# Swaps in a minibinder against a Rothia LppP/LprE family lipoprotein

Target, a Rothia LppP/LprE family lipoprotein (possibly one domain): MPENIPTKNPELNTYDPCAEFSWITMDLKNGTGSSPAHLLFFSHGEFIGVAEQKPFGKFVPHRLSPTSVEVRYVYPKADECNACATGQAISVYTFDPQTRQVSRTGELPPVN

Starting binder: MPKDPSAVAKLLVRLIEEGKIARRSLRRLLRAMREIAEYHADDPETYRAYYRAYLRVKRAYERIISR

Every structure and every effect on binding here was computed, not measured.

## Leu15 to Phe, Arg24 to Glu, Leu29 to Gln

The starting binder served as the reference, meaning the best design so far. Its Leu15 touched target Tyr15, Arg24 formed a salt bridge with target Glu46, and Leu29 rested on target Phe47. With phenylalanine, glutamate and glutamine in their respective places, predicted binding dropped sharply.

Phe15 and Gln29 kept their partners, but Glu24 had none. Losing the charge pair was a plausible cause, though no swap was isolated.

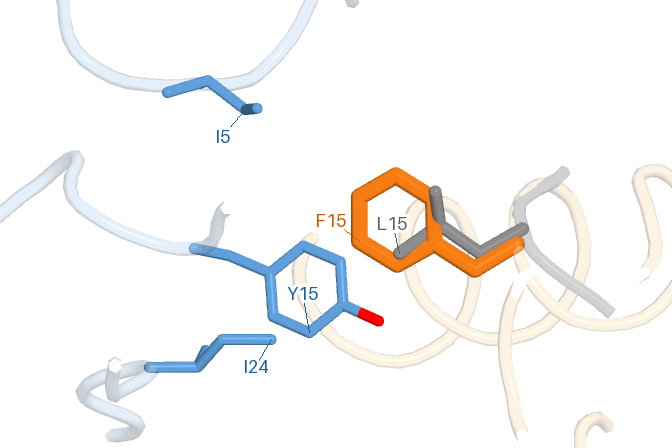
Leu15 to Phe near target Ile5, Tyr15 and Ile24, with the old side chain gray, the new one orange and target residues blue. Throughout, dashed lines are the polar contacts of just the one model drawn; some don't hold up in repeat predictions, and the text doesn't count them.

## Asp4 to Thr

Binder Asp4 made a backbone hydrogen bond with target Asp27. With threonine in its place, the modelled interaction was essentially undisturbed. Thr4 only grazed target Met26 and Asp27, suggesting that this bond was dispensable. The reference stayed.

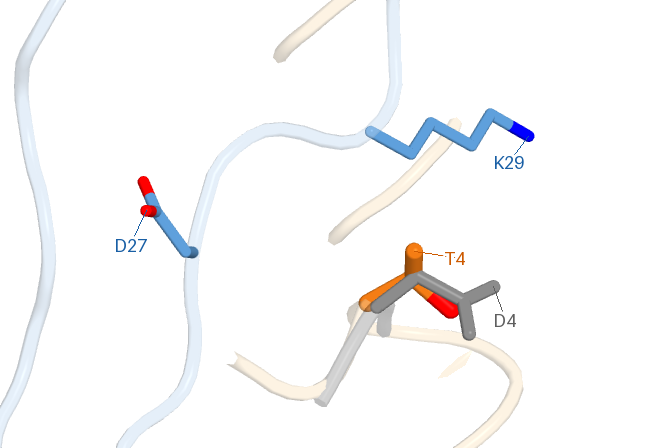
Asp4 to Thr beside target Asp27 and Lys29.

## Glu35 to Gly

Glu35, in the binder's second helix, had no lasting target contact. Once glycine replaced it, expected affinity was about unchanged. Gly35 had no partner either, and the swap was not kept.

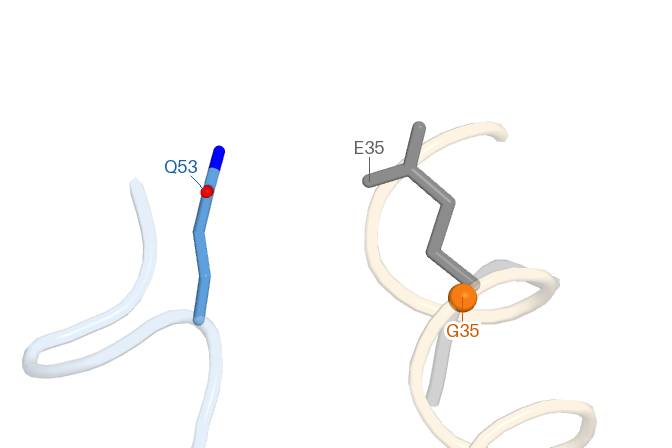
Glu35 to Gly near target Gln53.

## Ser25 to Tyr, Ala32 to Met, His40 to Tyr

This design put tyrosine in place of binder Ser25 and His40, and methionine in place of Ala32. Ser25 had touched target Glu46 and hydrogen-bonded to the backbone of Phe47, against which Ala32 also sat. His40 had met target Pro36 and His38. Binding fell steeply, per the model.

Met32 additionally reached target Val50 and Gln53, and Tyr40 reached Pro55. Tyr25 hydrogen-bonded to target Glu46 but lost Phe47, while binder Ala22 came off Glu46. The extra bulk may have spoiled a close fit along this target strand.

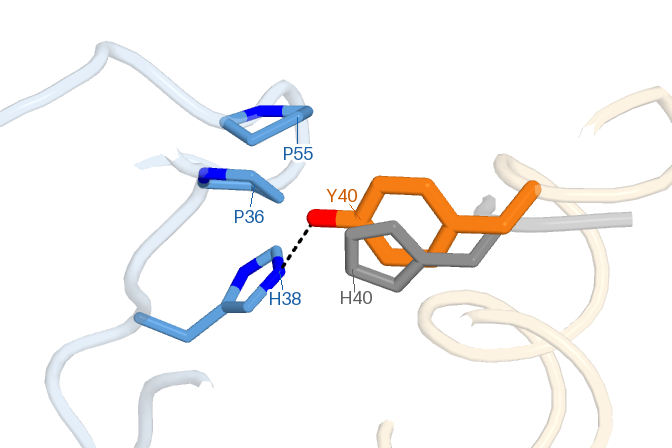
His40 to Tyr with target Pro36, His38 and Pro55.

## Lys3 to Leu

Lys3, in the binder's N-terminal loop, lay against target Thr25 and Asp27, with a backbone hydrogen bond to the latter. With leucine in its place, the predicted interaction was reinforced, and this became the reference.

Leu3 touched target Asn13 and made backbone bonds with both Thr25 and Asp27. Lysine had formed no salt bridge, so a nonpolar side chain probably cost little while seating the loop better along the strand.

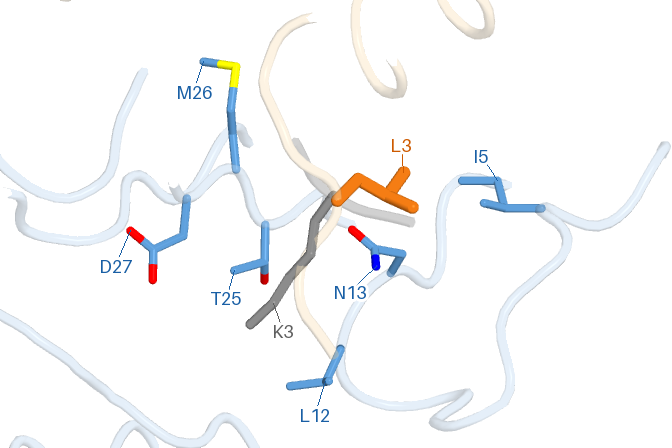
Lys3 to Leu among target Leu12, Asn13, Thr25 and Asp27.

## Met1 to Gly, Tyr50 to Phe, Glu62 to Arg

Binder Met1 brushed target Thr7, Leu12 and Asn13, Tyr50 covered target Met26, Leu28 and His38, and Glu62 had no steady partner. Once glycine, phenylalanine and arginine respectively replaced them, computed affinity was much the same, so the reference stood.

Gly1 stayed peripheral and Arg62 unpaired. Phe50 kept the tyrosine's contacts, suggesting that the ring mattered more than the hydroxyl.

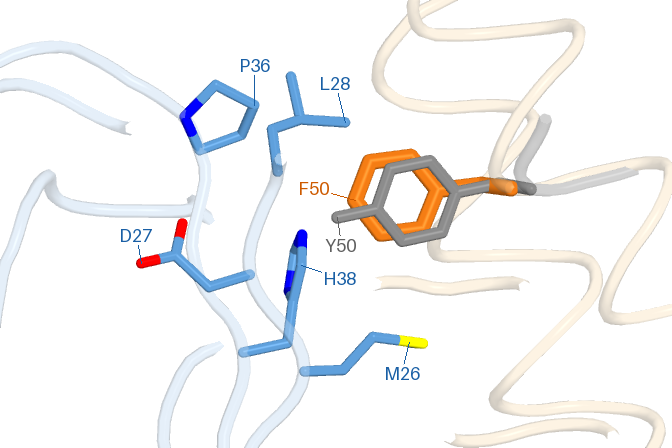
Tyr50 to Phe against target Met26, Leu28 and His38.

## Leu3 to Pro, Val8 to Gly

Next came proline in place of binder Leu3, which held target Asn13, Thr25 and Asp27, and glycine in place of Val8, which lay on target Ile24 and Met26. Predicted binding held steady, and neither swap was kept.

The binder shifted position. Pro3, lacking an amide hydrogen, gave up the backbone bonds and touched target Leu28, while Gly8 made little contact. New packing of binder Leu12 on target Ile24 and binder Ile21 on target Phe42 may have compensated.

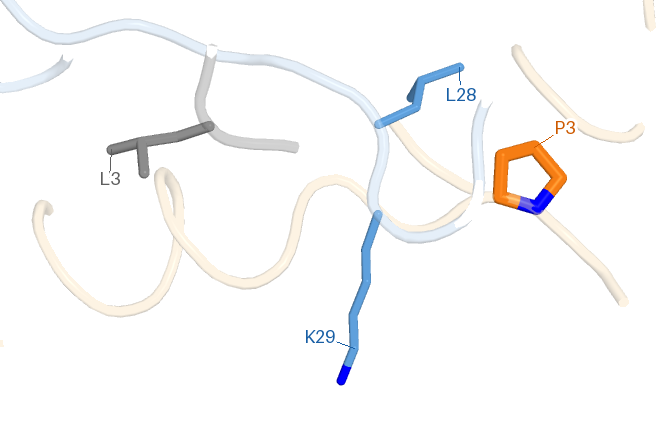
Leu3 to Pro near target Leu28 and Lys29, with the old binder laid onto the new pose.

## Pro2 to Ala, Asp4 to Thr, Thr46 to Lys

Binder Pro2 touched target Thr25 and Asp27, Asp4 skimmed the same stretch, and Thr46 leaned on target Leu28. Swapping in alanine, threonine and lysine respectively left the modelled interaction undisturbed and the reference in place.

Ala2 retained only target Thr25, and Thr4 remained marginal. Lys46 kept target Leu28 and added a hydrogen bond to Ser35, so small gains and losses may have cancelled.

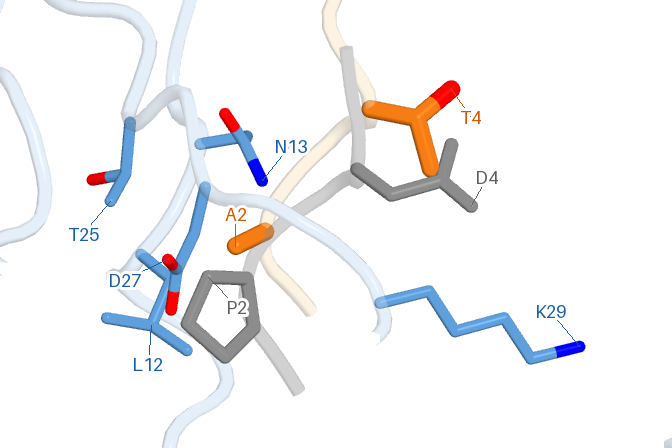
Pro2 to Ala and Asp4 to Thr near target Thr25, Asp27 and Lys29.

## Thr46 to Asn

Once asparagine replaced Thr46, the binder's third-helix neighbor of target Leu28, expected affinity stayed about level. Asn46, also small and polar, made the same contact. It was not carried forward.

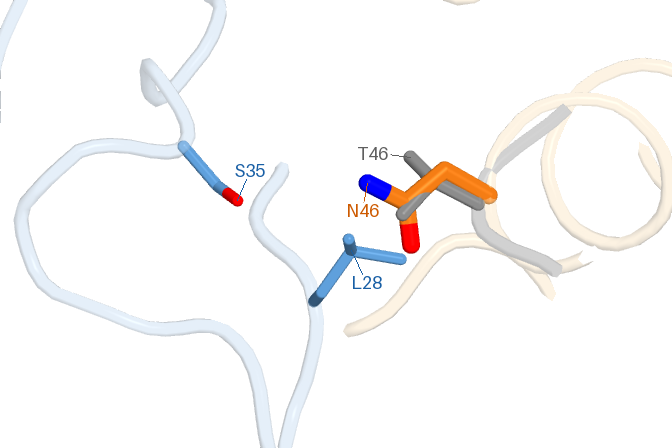
Thr46 to Asn beside target Leu28 and Ser35.

## Glu18 to Lys, Arg28 to Met, Ile36 to His

Binder Glu18 sat near the like-charged target Glu3. Arg28 paired with target Glu46 and hydrogen-bonded to the Phe47 backbone, while Ile36 covered target Met26 and His38. With lysine, methionine and histidine in their respective places, predicted binding plunged.

Lys18 found no partner. Met28 touched target Phe47 and Ile48 but lost both polar links, and His36 hydrogen-bonded to target His38 but left Met26. Either loss could have outweighed the relief of charge repulsion.

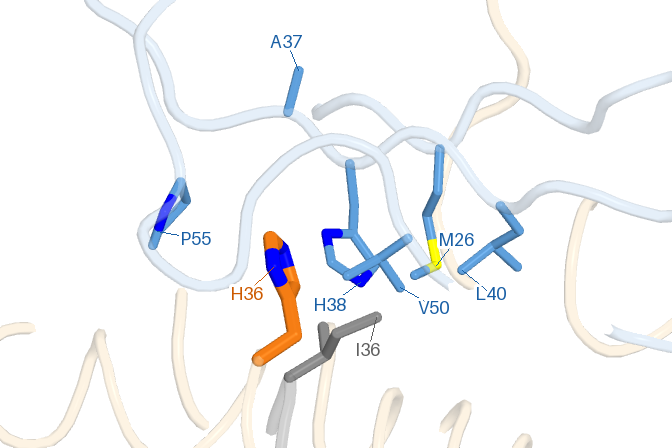
Ile36 to His among target Met26, His38, Leu40 and Val50.

## Met1 to Gly, Ser6 to Ala

Binder Met1 had only glancing contacts around target Thr7, and Ser6 had no steady ones. With glycine in place of Met1 and alanine in place of Ser6, the computed interaction was strengthened, giving a new reference.

Gly1 made a backbone hydrogen bond to target Thr7. Ala6 stayed off the target but may have stabilized the first helix. Gly1 had also appeared in a neutral design, so neither swap could take sole credit.

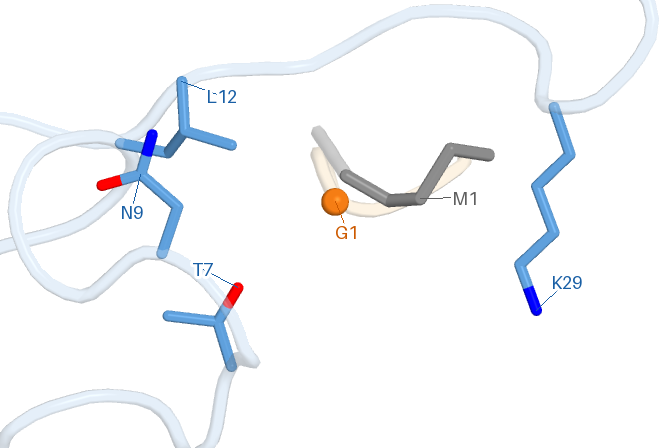
Met1 to Gly near target Thr7, Asn9 and Leu12.

## Leu29 to Ile, Ile36 to Phe

Binder Leu29 rested on target Phe47, and Ile36 on target Met26 and His38. Once isoleucine replaced Leu29 and phenylalanine replaced Ile36, predicted affinity was far lower.

Ile29 added target Phe42, and Phe36 added Leu40 and Val50, yet binder Ala22 and Ser25 stopped packing against target Glu46. The reshaped side chains may have nudged the second helix out of its seat.

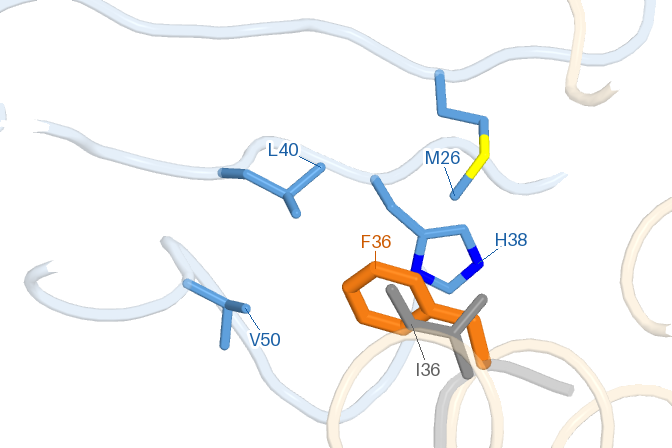
Ile36 to Phe with target Met26, His38, Leu40 and Val50.

## Asp4 to Thr, Val13 to Ala, Thr46 to Ala

This design had threonine in place of binder Asp4, now against target Lys29, and alanine in place of both Val13, which had no steady partner, and Thr46, which touched target Leu28. Binding rose, per the model, and this became the reference.

Thr4 kept its contact, Ala13 had none, and Ala46 scarcely reached target Leu28. Elsewhere, binder Pro2, Leu12 and Tyr39 gained packing on target Thr25, Phe42 and Pro36 respectively. Thr4 had been neutral alone, so the helix-favoring alanines may have helped indirectly.

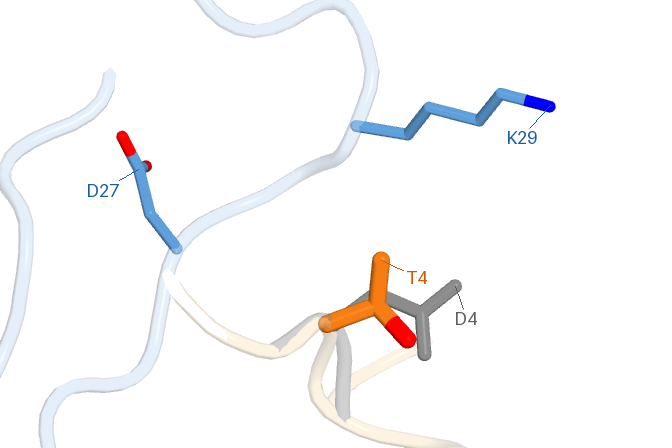
Asp4 to Thr next to target Asp27 and Lys29.

## Leu15 to Met, Arg24 to Met, Ala46 to Leu

Binder Leu15 touched target Tyr15, Arg24 bridged to target Glu46 despite nearby Arg100, and Ala46 grazed target Leu28. With methionine in place of the first two and leucine in place of Ala46, the predicted interaction was undermined.

Met15 kept its partner, and Leu46 packed against target Leu28, which binder Tyr50 lost. Met24 touched target Glu46 but could not pair with its charge, again pointing tentatively to the salt bridge.

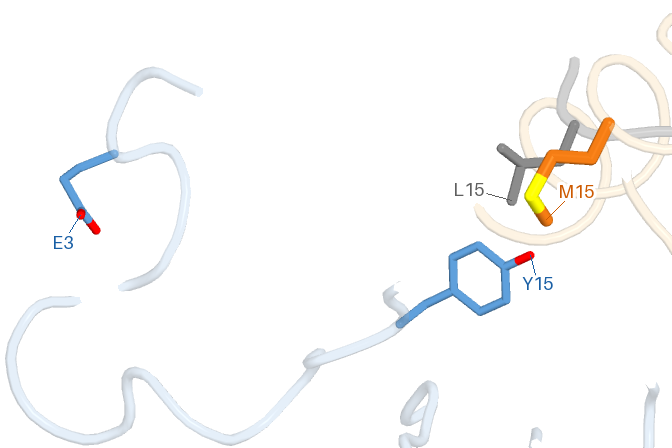
Leu15 to Met beside target Glu3 and Tyr15.

## Tyr39 to Lys

Binder Tyr39 lay across target Pro36, Lys54 and Pro55, hydrogen-bonding to the Pro55 backbone. Once lysine took its place, expected affinity was lower.

Lys39 merely brushed target His38. Aromatic rings stack well on prolines, and a flexible, charged chain probably could not reproduce that fit.

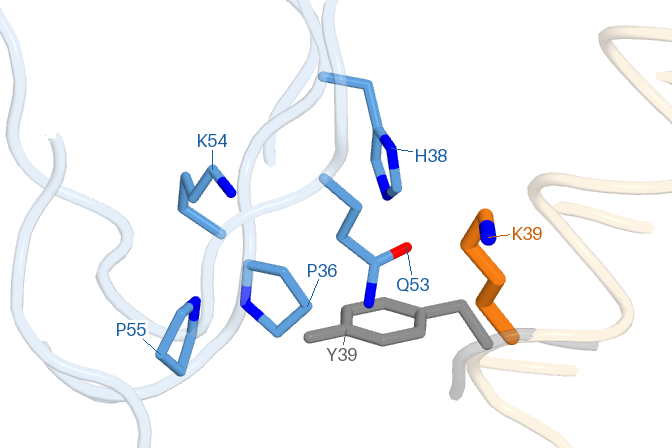
Tyr39 to Lys near target Pro36, His38, Lys54 and Pro55.

## Ala22 to Leu

Ala22, in a binder loop, touched target Glu46 and made a backbone hydrogen bond with Gly45. With leucine in its place, modelled binding held steady. Leu22 kept both contacts, so there seemed to be room for bulk but no reward. The reference stayed.

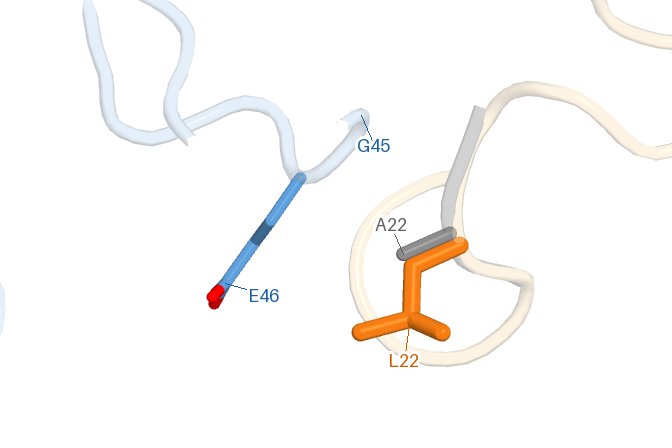
Ala22 to Leu at target Gly45 and Glu46.

## Leu15 to Ile, Ala22 to Asp, Asp43 to Glu

Binder Leu15 met target Tyr15, Ala22 met target Gly45 and Glu46, and Asp43 skimmed target Ser35. With isoleucine, aspartate and glutamate in their respective places, the computed interaction was weakened.

Ile15 and Glu43 behaved like their predecessors. Asp22 lost the backbone bond and set a negative charge beside target Glu46. Binder Arg24 lost its salt bridge and Ser25 its hydrogen bond to target Phe47, making repulsion a likely, though not isolated, cause.

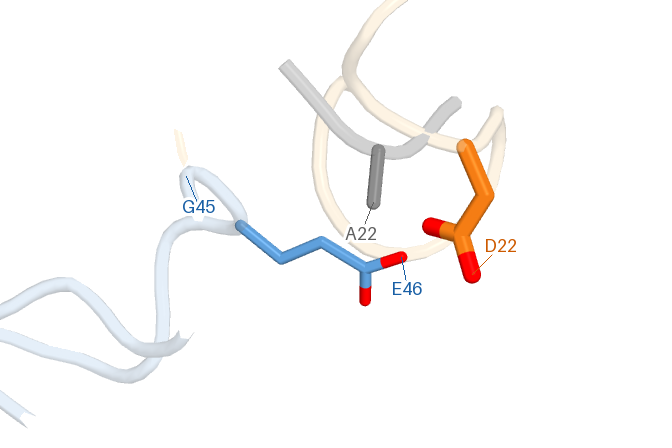
Ala22 to Asp at target Gly45 and Glu46.

## The best design and what this target wants

The best design carried Gly1, Leu3, Thr4, Ala6, Ala13 and Ala46. It was predicted to bind far better than the start, with a confidently modelled interface.

Final binder: GPLTPAAVAKLLARLIEEGKIARRSLRRLLRAMREIAEYHADDPEAYRAYYRAYLRVKRAYERIISR

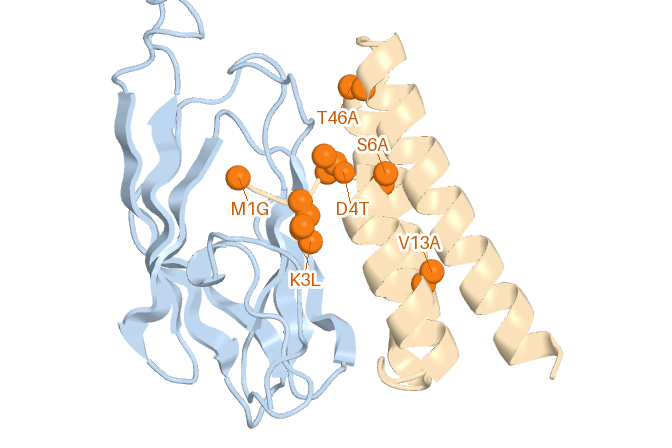
The final complex, with the target pale blue, the binder pale orange and side chains that differ from the start as orange spheres.

The predictions favored keeping binder Arg24 and Arg28 paired with target Glu46, and small Ser25 hydrogen-bonded to the target Phe47 backbone. They also favored compact nonpolar residues, with binder Leu29 and Ala32 on target Phe47 and binder Ile36 on target Met26 and His38. These preferences came from combined swaps.

Single swaps gave clearer support to binder Tyr39 over lysine on the target's prolines, and to Leu3 over lysine along target Thr25 and Asp27. Either tyrosine or phenylalanine appeared to suit binder position 50, while positions 4, 35 and 46 tolerated change.

The predictions argued against acidic residues near target Glu46 and extra bulk at binder positions 25, 32 and 36, even when it added contacts. The gains all came from the binder's N-terminal loop and from small residues outside the main contact surface.